# Side-chain replacements in a nanobody against bacterial arsenate reductase

A cysteine in a loop, with an arginine beside it and a lysine close by, marks the site on bacterial arsenate reductase considered here. Nothing was measured: all structures and effects on binding were computational predictions.

Target sequence: MSETLRIYHNARCSKSRAACALVREQGFEPEVVEYLKSPPSRSELAELLRKLGMPAVSIVRKGEDIYKSEYQGRELNEEQWLDAVVKHPILIERPIVVRGERAVVARPPERVLELLRD

Starting nanobody: QVQLQESGGGLVQPGGSLRLSCAASGRNLRFSYLGWFRQAPGKGREFVASILWIGGDTDYTDSVKGRFTISRDNAKNTMYLQMNNLKPEDTATYYCARDNDYDDIFDERGYDHWGQGTQVTVSS

Backbone model:
């Protein structure tokens, strides 16, 4: 049975491009999700975080202007961070790579190799 | 830590050619994006071209498409910018840099490890 890799991708992101290239170099064709054009739903984000084993705050990009203007210095709970990320998908750290029940944030990009081992 | 050094700049007539080099020392570049930026006097630093080391994907600003070609030599750990049909508006200091954790390919905020720059002057 084929386990398709899904990559939550931003074409302006060098690490997102590197992750795609590495997956293809290894002989896989990833399903590419451009999450800024097709933002994940709240339930999709919750599922991603479950597979990652990470709280929502840990995937928040703190270098983004919206983080600095709206969220910096605030202590939000898990539900509030989920709401923030749903509202502002640019806050999602990328790339996120999913294979079945496993997921990684591919930073550095070679972390995708963890998913290629059966 | 990566250190980058540009070379190959100079004075050239309109229509001429130059090849810039960006020699990298230090860590493996395999998953890196390296980019060329340029800065004319009194202006901001602007994106010119970039290359993803793995796979070799390239991007160019519109004003240089068809005239400039970015490439790399993995054995020499060196990126190149072949600049053909040079125009006076290409006159600038050219810098190379490596992507950082912010990593926006087209924005200077997405790069660090900037080299010292190499001057390109296009005049008759």
């Amino acid at each position: 049975m084929s386990e398709t890799l899904r990559i939550y991708h931003n074409a302006r992101c060098s690490k997102s491009r590197a992750a795609c290239a590495l997956v293809r170099e290894q002989g896989f064709e990833p399903e590419v999700v451009e999450y800024l054009k097709s933002p994940p739903s709240r339930s999709e984000l919750a599922e991603l975080l479950r597979k990652l084993g990470m709280p929502a705050v840990s995937i928040v990009r703190k270098g983004e202007d919206i983080y600095k203007s709206e969220y910096q210095g605030r202590e939000l709970n898990e539900e509030q961070w989920l709401d923030a990320v749903v509202k502002h998908p640019i806050l999602i750290e990328r790339p996120i790579v999913v294979r079945g029940e496993r997921a990684v944030v591919a930073r550095p990009p070679e972390r995708v190799l963890e998913l290629l081992r059966d | 830590q990566v250190q980058l050094q540009e070379s190959g700049g100079g004075l050239v007539q309109p229509g001429g050619s130059l090849r810039l080099s960006c020699a990298a020392s230090g860590r493996n570049l395999r998953f890196s994006y390296l980019g060329w930026f340029r800065q004319a006097p009194g202006k901001g630093r602007e994106f010119v071209a970039s290359i993803l080391w793995i796979g070799g994907d390239t991007d160019y600003t519109d004003s240089v498409k068809g005239r400039f070609t970015i490439s790399r030599d993995n054995a020499k750990n060196t990126m190149y910018l072949q600049m053909n049909n040079l125009k006076p508006e290409d006159t600038a200091t050219y810098y190379c840099a490596r992507d950082n954790d912010y990593d926006d390919i087209f924005d200077e905020r997405g790069y660090d490890h900037w080299g010292q720059g190499t001057q390109v002057t296009v005049s008759s």

Residues were numbered sequentially along each chain, without an antibody numbering scheme. The nanobody's CDR3 lay against the target's Cys13 and the charged residues around it, while CDR1 and CDR2 met the helix running from Ser14 to Glu25. Each step modified the best design so far, called the parent.

## D99Q

The modelled interface after D99Q was less stable. In CDR3, Asp99 had hydrogen-bonded to the target's Ser14 and formed a salt bridge with its Lys15. Glutamine kept the hydrogen bond but, being neutral, lost the bridge, apparently without adequate compensation. The parent was retained.

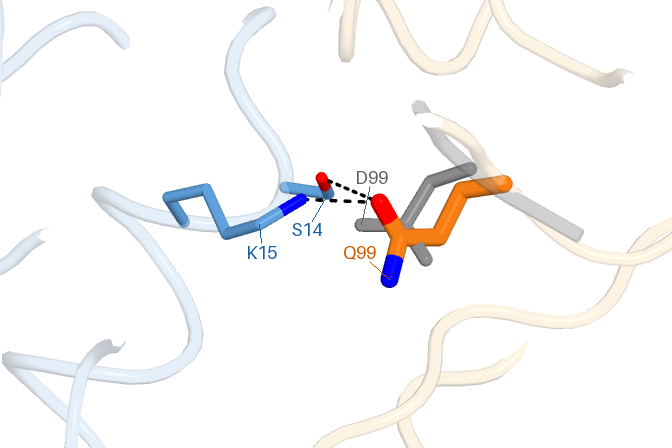
D99Q beside target Ser14 and Lys15, with the old side chain gray, the new one orange and target residues blue. Each close-up shows one of several predicted models, with close polar atoms joined by dashes; the text goes by what most predictions agree on, which may be fewer bonds.

## F106L

With F106L, predicted binding stayed about where it was. Leucine rested against the target's Arg12 as phenylalanine had, suggesting that this CDR3 contact did not need an aromatic ring. The replacement was not kept.

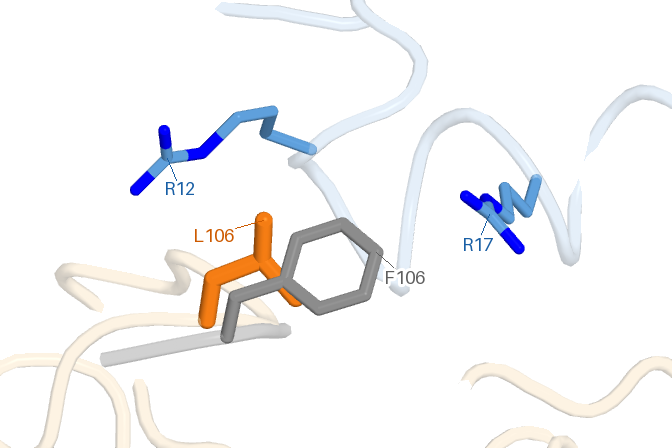
F106L with target Arg12 and Arg17.

## D99R

Variant D99R showed a large loss in predicted affinity. It could not be placed reliably on the target, so its contacts were unknown. A long, positive side chain may have been repelled by the target's Lys15, which the aspartate had attracted. The parent stood.

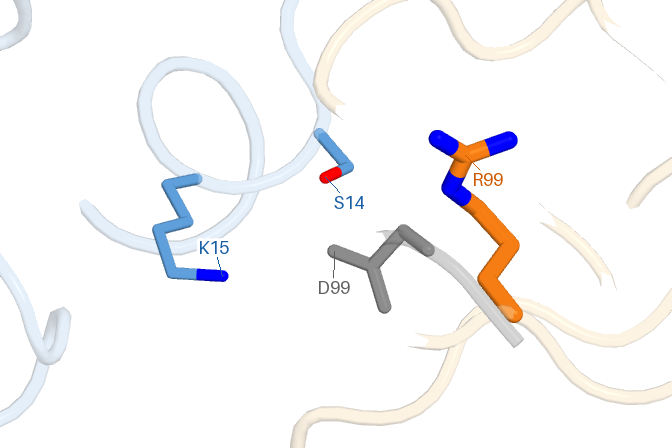
D99R with target Ser14 and Lys15.

## N100G

The N100G variant was expected to bind more tightly than the parent. Both residues hydrogen-bonded to the target's Lys15 through their backbone, so removing the side chain cost no contact. The binder's Tyr102 also gained packing and a hydrogen bond with target Glu64, perhaps because glycine let CDR3 settle differently. This variant became the parent.

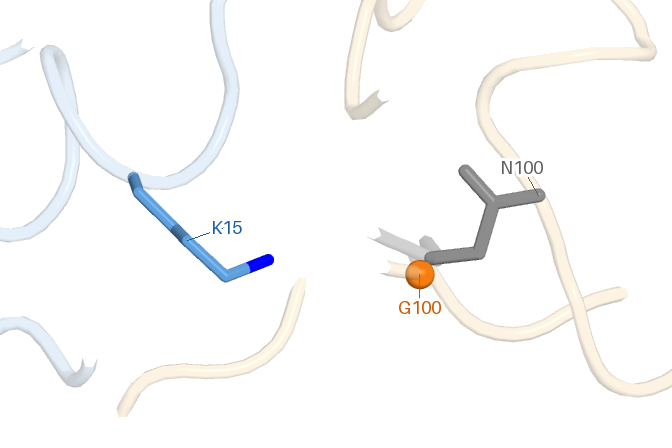
N100G with target Lys15.

## I105Q

For I105Q, the model expected binding to fall. Isoleucine in CDR3 had lain against the target's Arg12, Ser14 and Arg17. Glutamine preserved the contacts with Arg12 and added a hydrogen bond to the backbone of target Ala11, but left Ser14 and Arg17. The new bond seemingly did not repay the lost nonpolar packing, and the replacement was dropped.

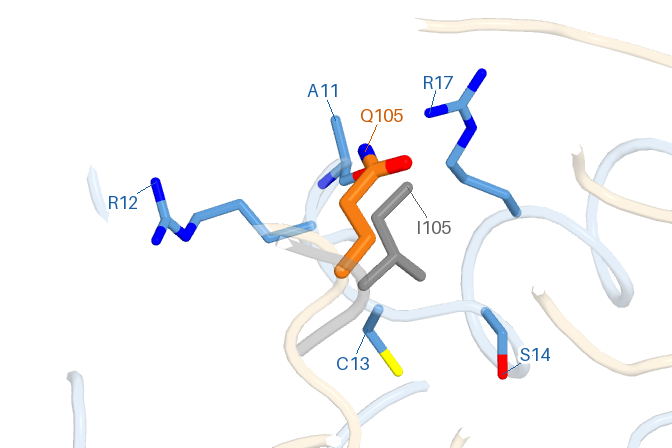
I105Q with target Ala11, Arg12, Cys13, Ser14 and Arg17.

## R109S

The interface after R109S was predicted to be less stable. Arg109 in CDR3 had formed a salt bridge with the target's Asp65, whereas the short, neutral serine found no lasting partner. The binder's Tyr102 also lost its hold on target Arg61 and Glu64. Arginine was retained.

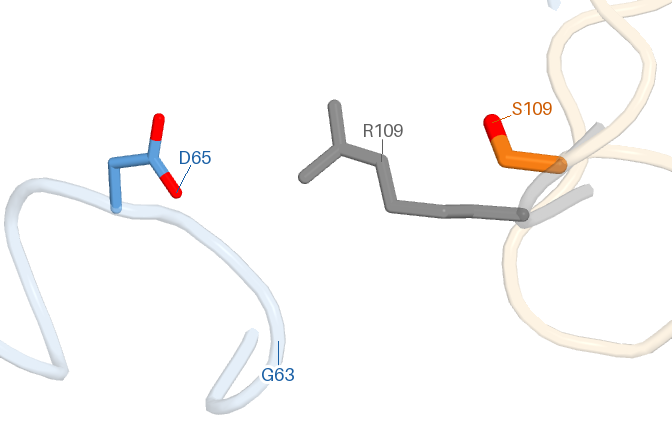
R109S with target Gly63 and Asp65.

## G100D

When it came to G100D, predicted binding became much worse. The backbone hydrogen bond to the target's Lys15 disappeared, as did the bonds from the binder's Asp103 to that lysine. Although its charge might seem to suit Lys15, the new aspartate made no stable contact and may have disturbed the loop. Glycine stayed.

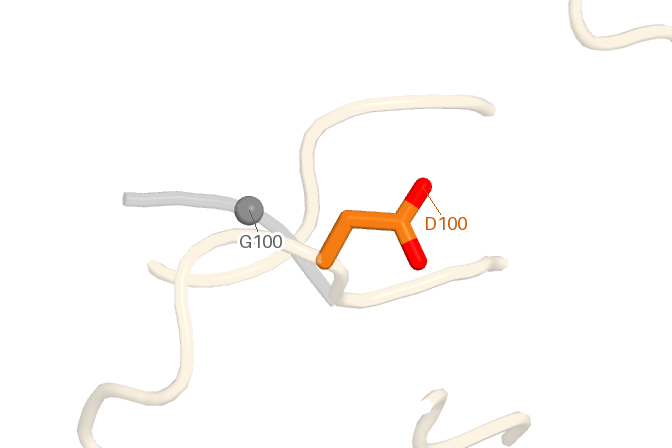
G100D, with the old binder laid onto the new pose and no target residue near enough to be drawn.

## D107E

Variant D107E brought a gain in computed affinity. The binder's Asp107, in CDR3, had made no lasting contact, but glutamate formed a salt bridge with the target's Arg12. One extra methylene probably brought the same charge within reach. This variant, carrying N100G and D107E, became the parent.

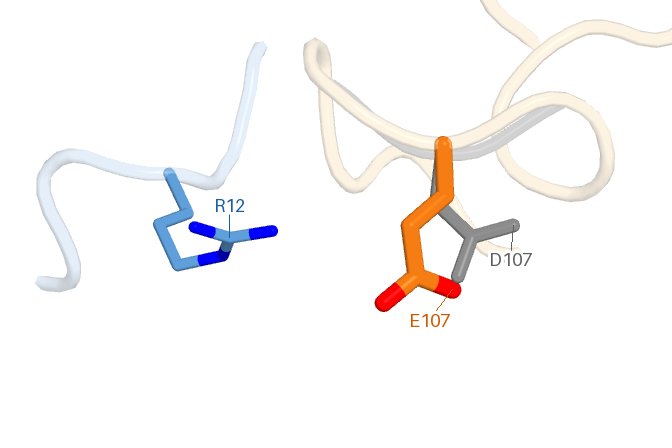
D107E with target Arg12.

## D104Y

The D104Y variant was predicted to bind far less tightly than the parent. Asp104 in CDR3 had packed against the target's Arg12 and paired with its charge; tyrosine made only a backbone hydrogen bond there. The binder's Gly100 and Asp101 also lost backbone bonds to the target, suggesting that the bulky, neutral ring unsettled the loop. It was discarded.

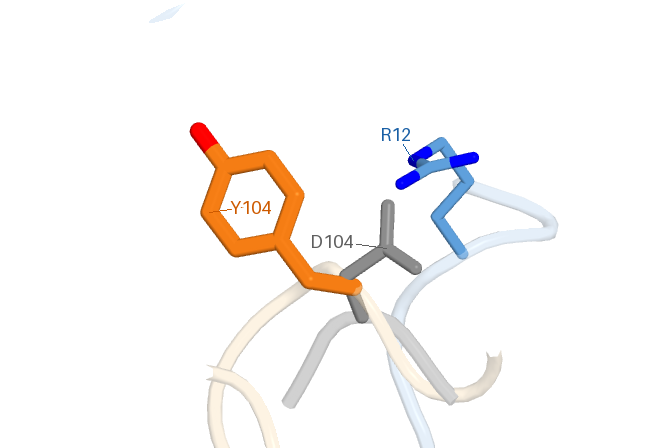
D104Y with target Arg12, the old binder laid onto the new pose.

## R109H

For R109H, the model expected binding to fall sharply. Histidine, shorter than arginine and mostly uncharged, lost the salt bridge to target Asp65 and made no other sustained contact. The contacts did not clearly explain why it cost more than serine had. The parent was unchanged.

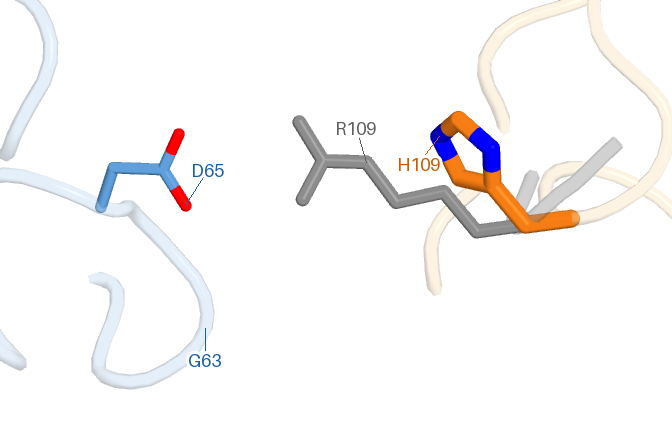
R109H with target Gly63 and Asp65.

## I54T and F106D

The modelled interface after I54T and F106D together was far less stable. Ile54 in CDR2 had covered the target's Ala21, Leu22 and Glu25, and the smaller, polar threonine lost all of that packing. Asp106 stayed against target Arg12 and added a salt bridge, while the binder's Leu52 and Asp59 let go of target Arg17. Weakened contact with the helix was a plausible cause, but neither replacement was tested alone. Both were dropped.

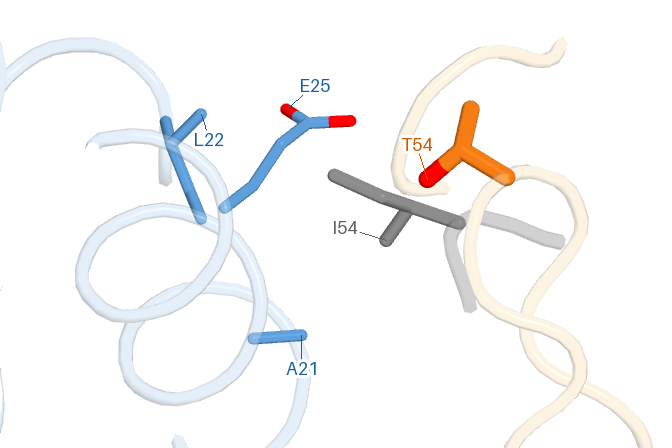
I54T with target Ala21, Leu22 and Glu25.

## D101Q

With D101Q, computed binding remained roughly level. In the parent, this CDR3 aspartate made both a backbone hydrogen bond and a salt bridge with the target's Arg107. Glutamine kept only the former, implying that the charge contributed little. The parent was kept.

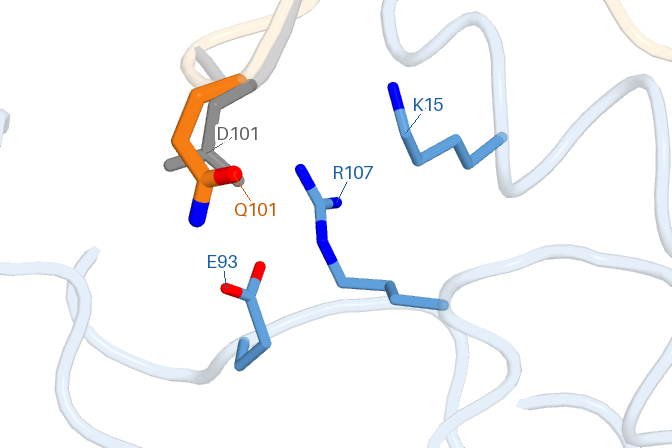
D101Q with target Lys15, Glu93 and Arg107.

## F31L and D99P

The variant combining F31L and D99P gained predicted affinity. In CDR1, leucine kept phenylalanine's contacts with target Leu22 and Glu110 but not Pro109. Pro99 still touched target Ser14, without the aspartate's hydrogen bond or its bridge to Lys15. The binder's Asp103 moved against Ser14 and gave up bridges to target Arg94 and Arg107, while Tyr102 gained a backbone bond to Arg94.

Proline may have stiffened CDR3 in a useful shape, offsetting the lost charge as glutamine could not, though neither replacement could be credited separately. Both entered the new parent.

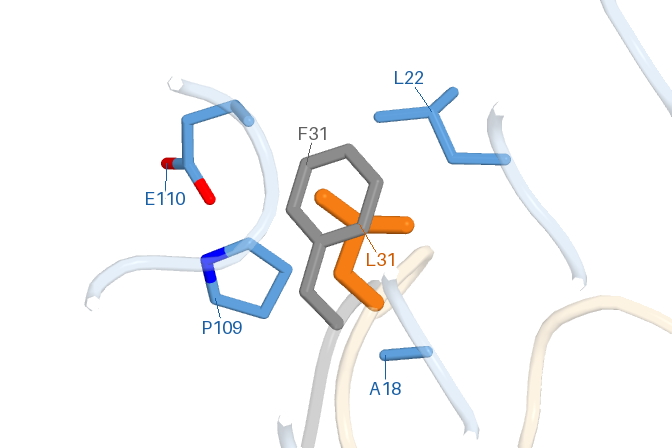
F31L with target Ala18, Leu22, Pro109 and Glu110.

## G55D

The G55D variant was expected to bind about as well as the parent. Gly55 in CDR2 had no regular target contact, and aspartate only grazed the target's Ala21, consistent with a position at the rim of the interface. It was not adopted.

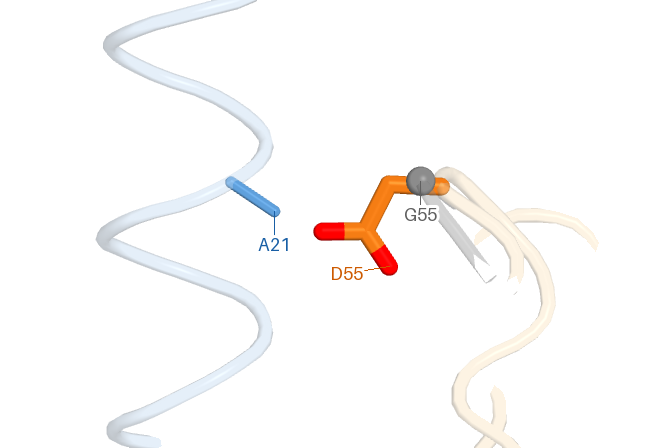
G55D with target Ala21.

## G100Q

For G100Q, the model expected a steep fall in binding. Glutamine merely brushed the target's Lys15, losing glycine's backbone bond, and the binder's Asp101 lost its bridge to target Arg107. Since asparagine, aspartate and glutamine all fared worse than glycine, this position probably favored having no side chain. Glycine was retained.

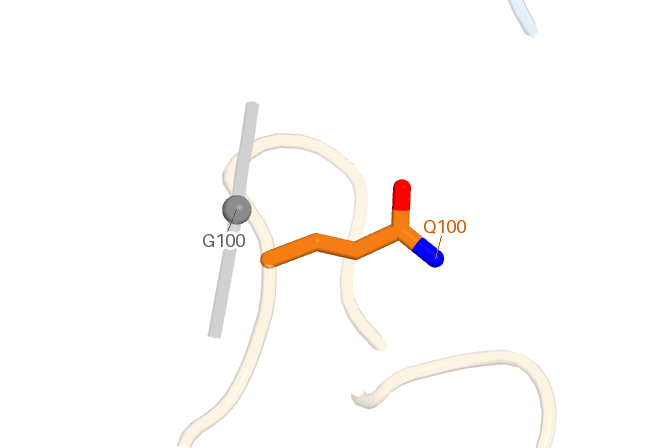
G100Q, with no target residue near enough to be drawn.

## D104P

The interface after D104P was predicted to be much less stable. Proline only skimmed the target's Arg12 and Arg94, giving up the aspartate's packing and salt bridge with Arg12. Tyrosine had lost the same interactions, which suggested that the acid mattered, although proline could also have strained the backbone. The parent stood.

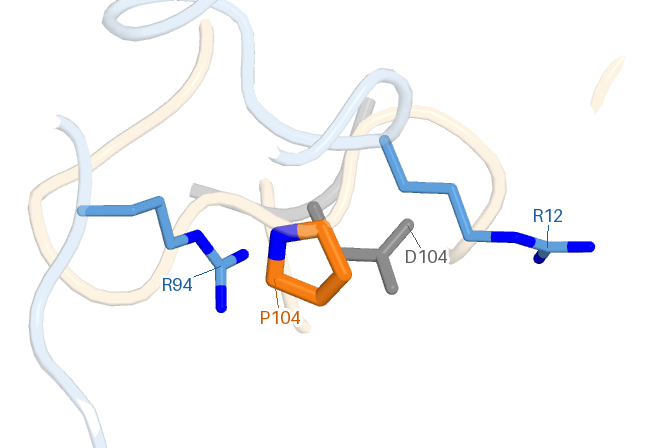
D104P with target Arg12 and Arg94.

## L52V

As for L52V, predicted binding was essentially unchanged. In CDR2, the shorter valine kept leucine's contact with target Arg17 but not Ala18. The binder's Arg30 and Leu31 also lost target contacts, and why these losses cost so little was unclear. Leucine stayed.

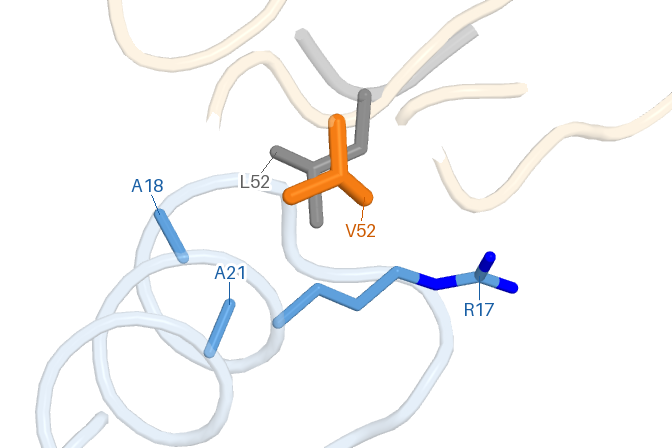
L52V with target Arg17, Ala18 and Ala21.

## R109G

Variant R109G showed a loss in predicted affinity. Like serine and histidine, glycine left the target's Asp65 without its salt bridge. No other contact changed, which pointed to that charge pair as the likely cause. The replacement was not kept.

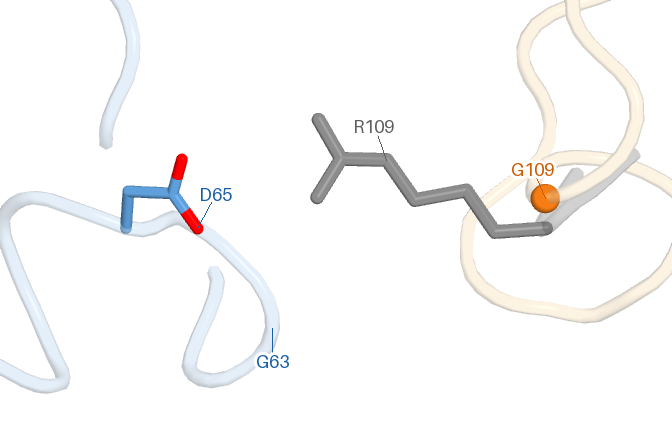
R109G with target Gly63 and Asp65.

## The resulting design

The best design carried F31L, D99P, N100G and D107E. It was predicted to bind far better than the starting nanobody, and its interface was modelled with confidence.

Final sequence: QVQLQESGGGLVQPGGSLRLSCAASGRNLRLSYLGWFRQAPGKGREFVASILWIGGDTDYTDSVKGRFTISRDNAKNTMYLQMNNLKPEDTATYYCARPGDYDDIFEERGYDHWGQGTQVTVSS

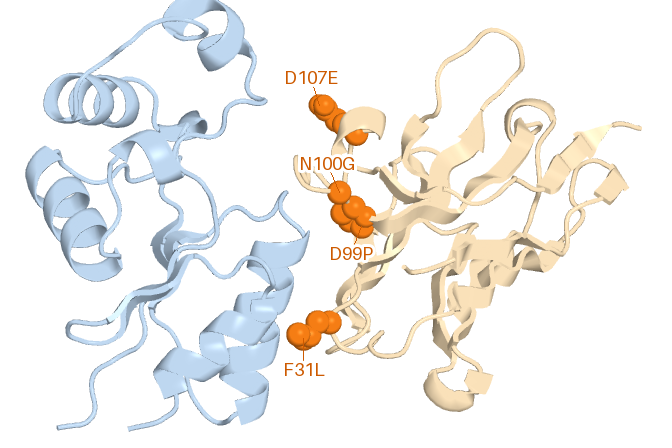
The final complex, with the target pale blue, the binder pale orange and side chains that differ from the start as orange spheres.

## What the target wants from a binder

The predictions favored an interface carried mainly by CDR3, with charges placed where they could reach a partner. The binder's Asp104 and Glu107 paired with target Arg12, and its long, positive Arg109 paired with target Asp65. Nonpolar Ile105 covered target Arg12, Ser14 and Arg17, while Gly100 offered its backbone to target Lys15. The binder's Tyr102 and Asp103 made extensive contacts but were never varied.

Along the target helix, the predictions were consistent with a need for hydrophobic packing from binder position 54, although that evidence came from a double replacement. Leu31 and Pro99 were likewise favored only as a pair. Binder positions 52, 55, 101 and 106 each tolerated a single replacement without gain.

The models disfavored glutamine or arginine at binder position 99, every side chain tried at 100, a polar replacement at 105, and removal of the charge at 104 or 109.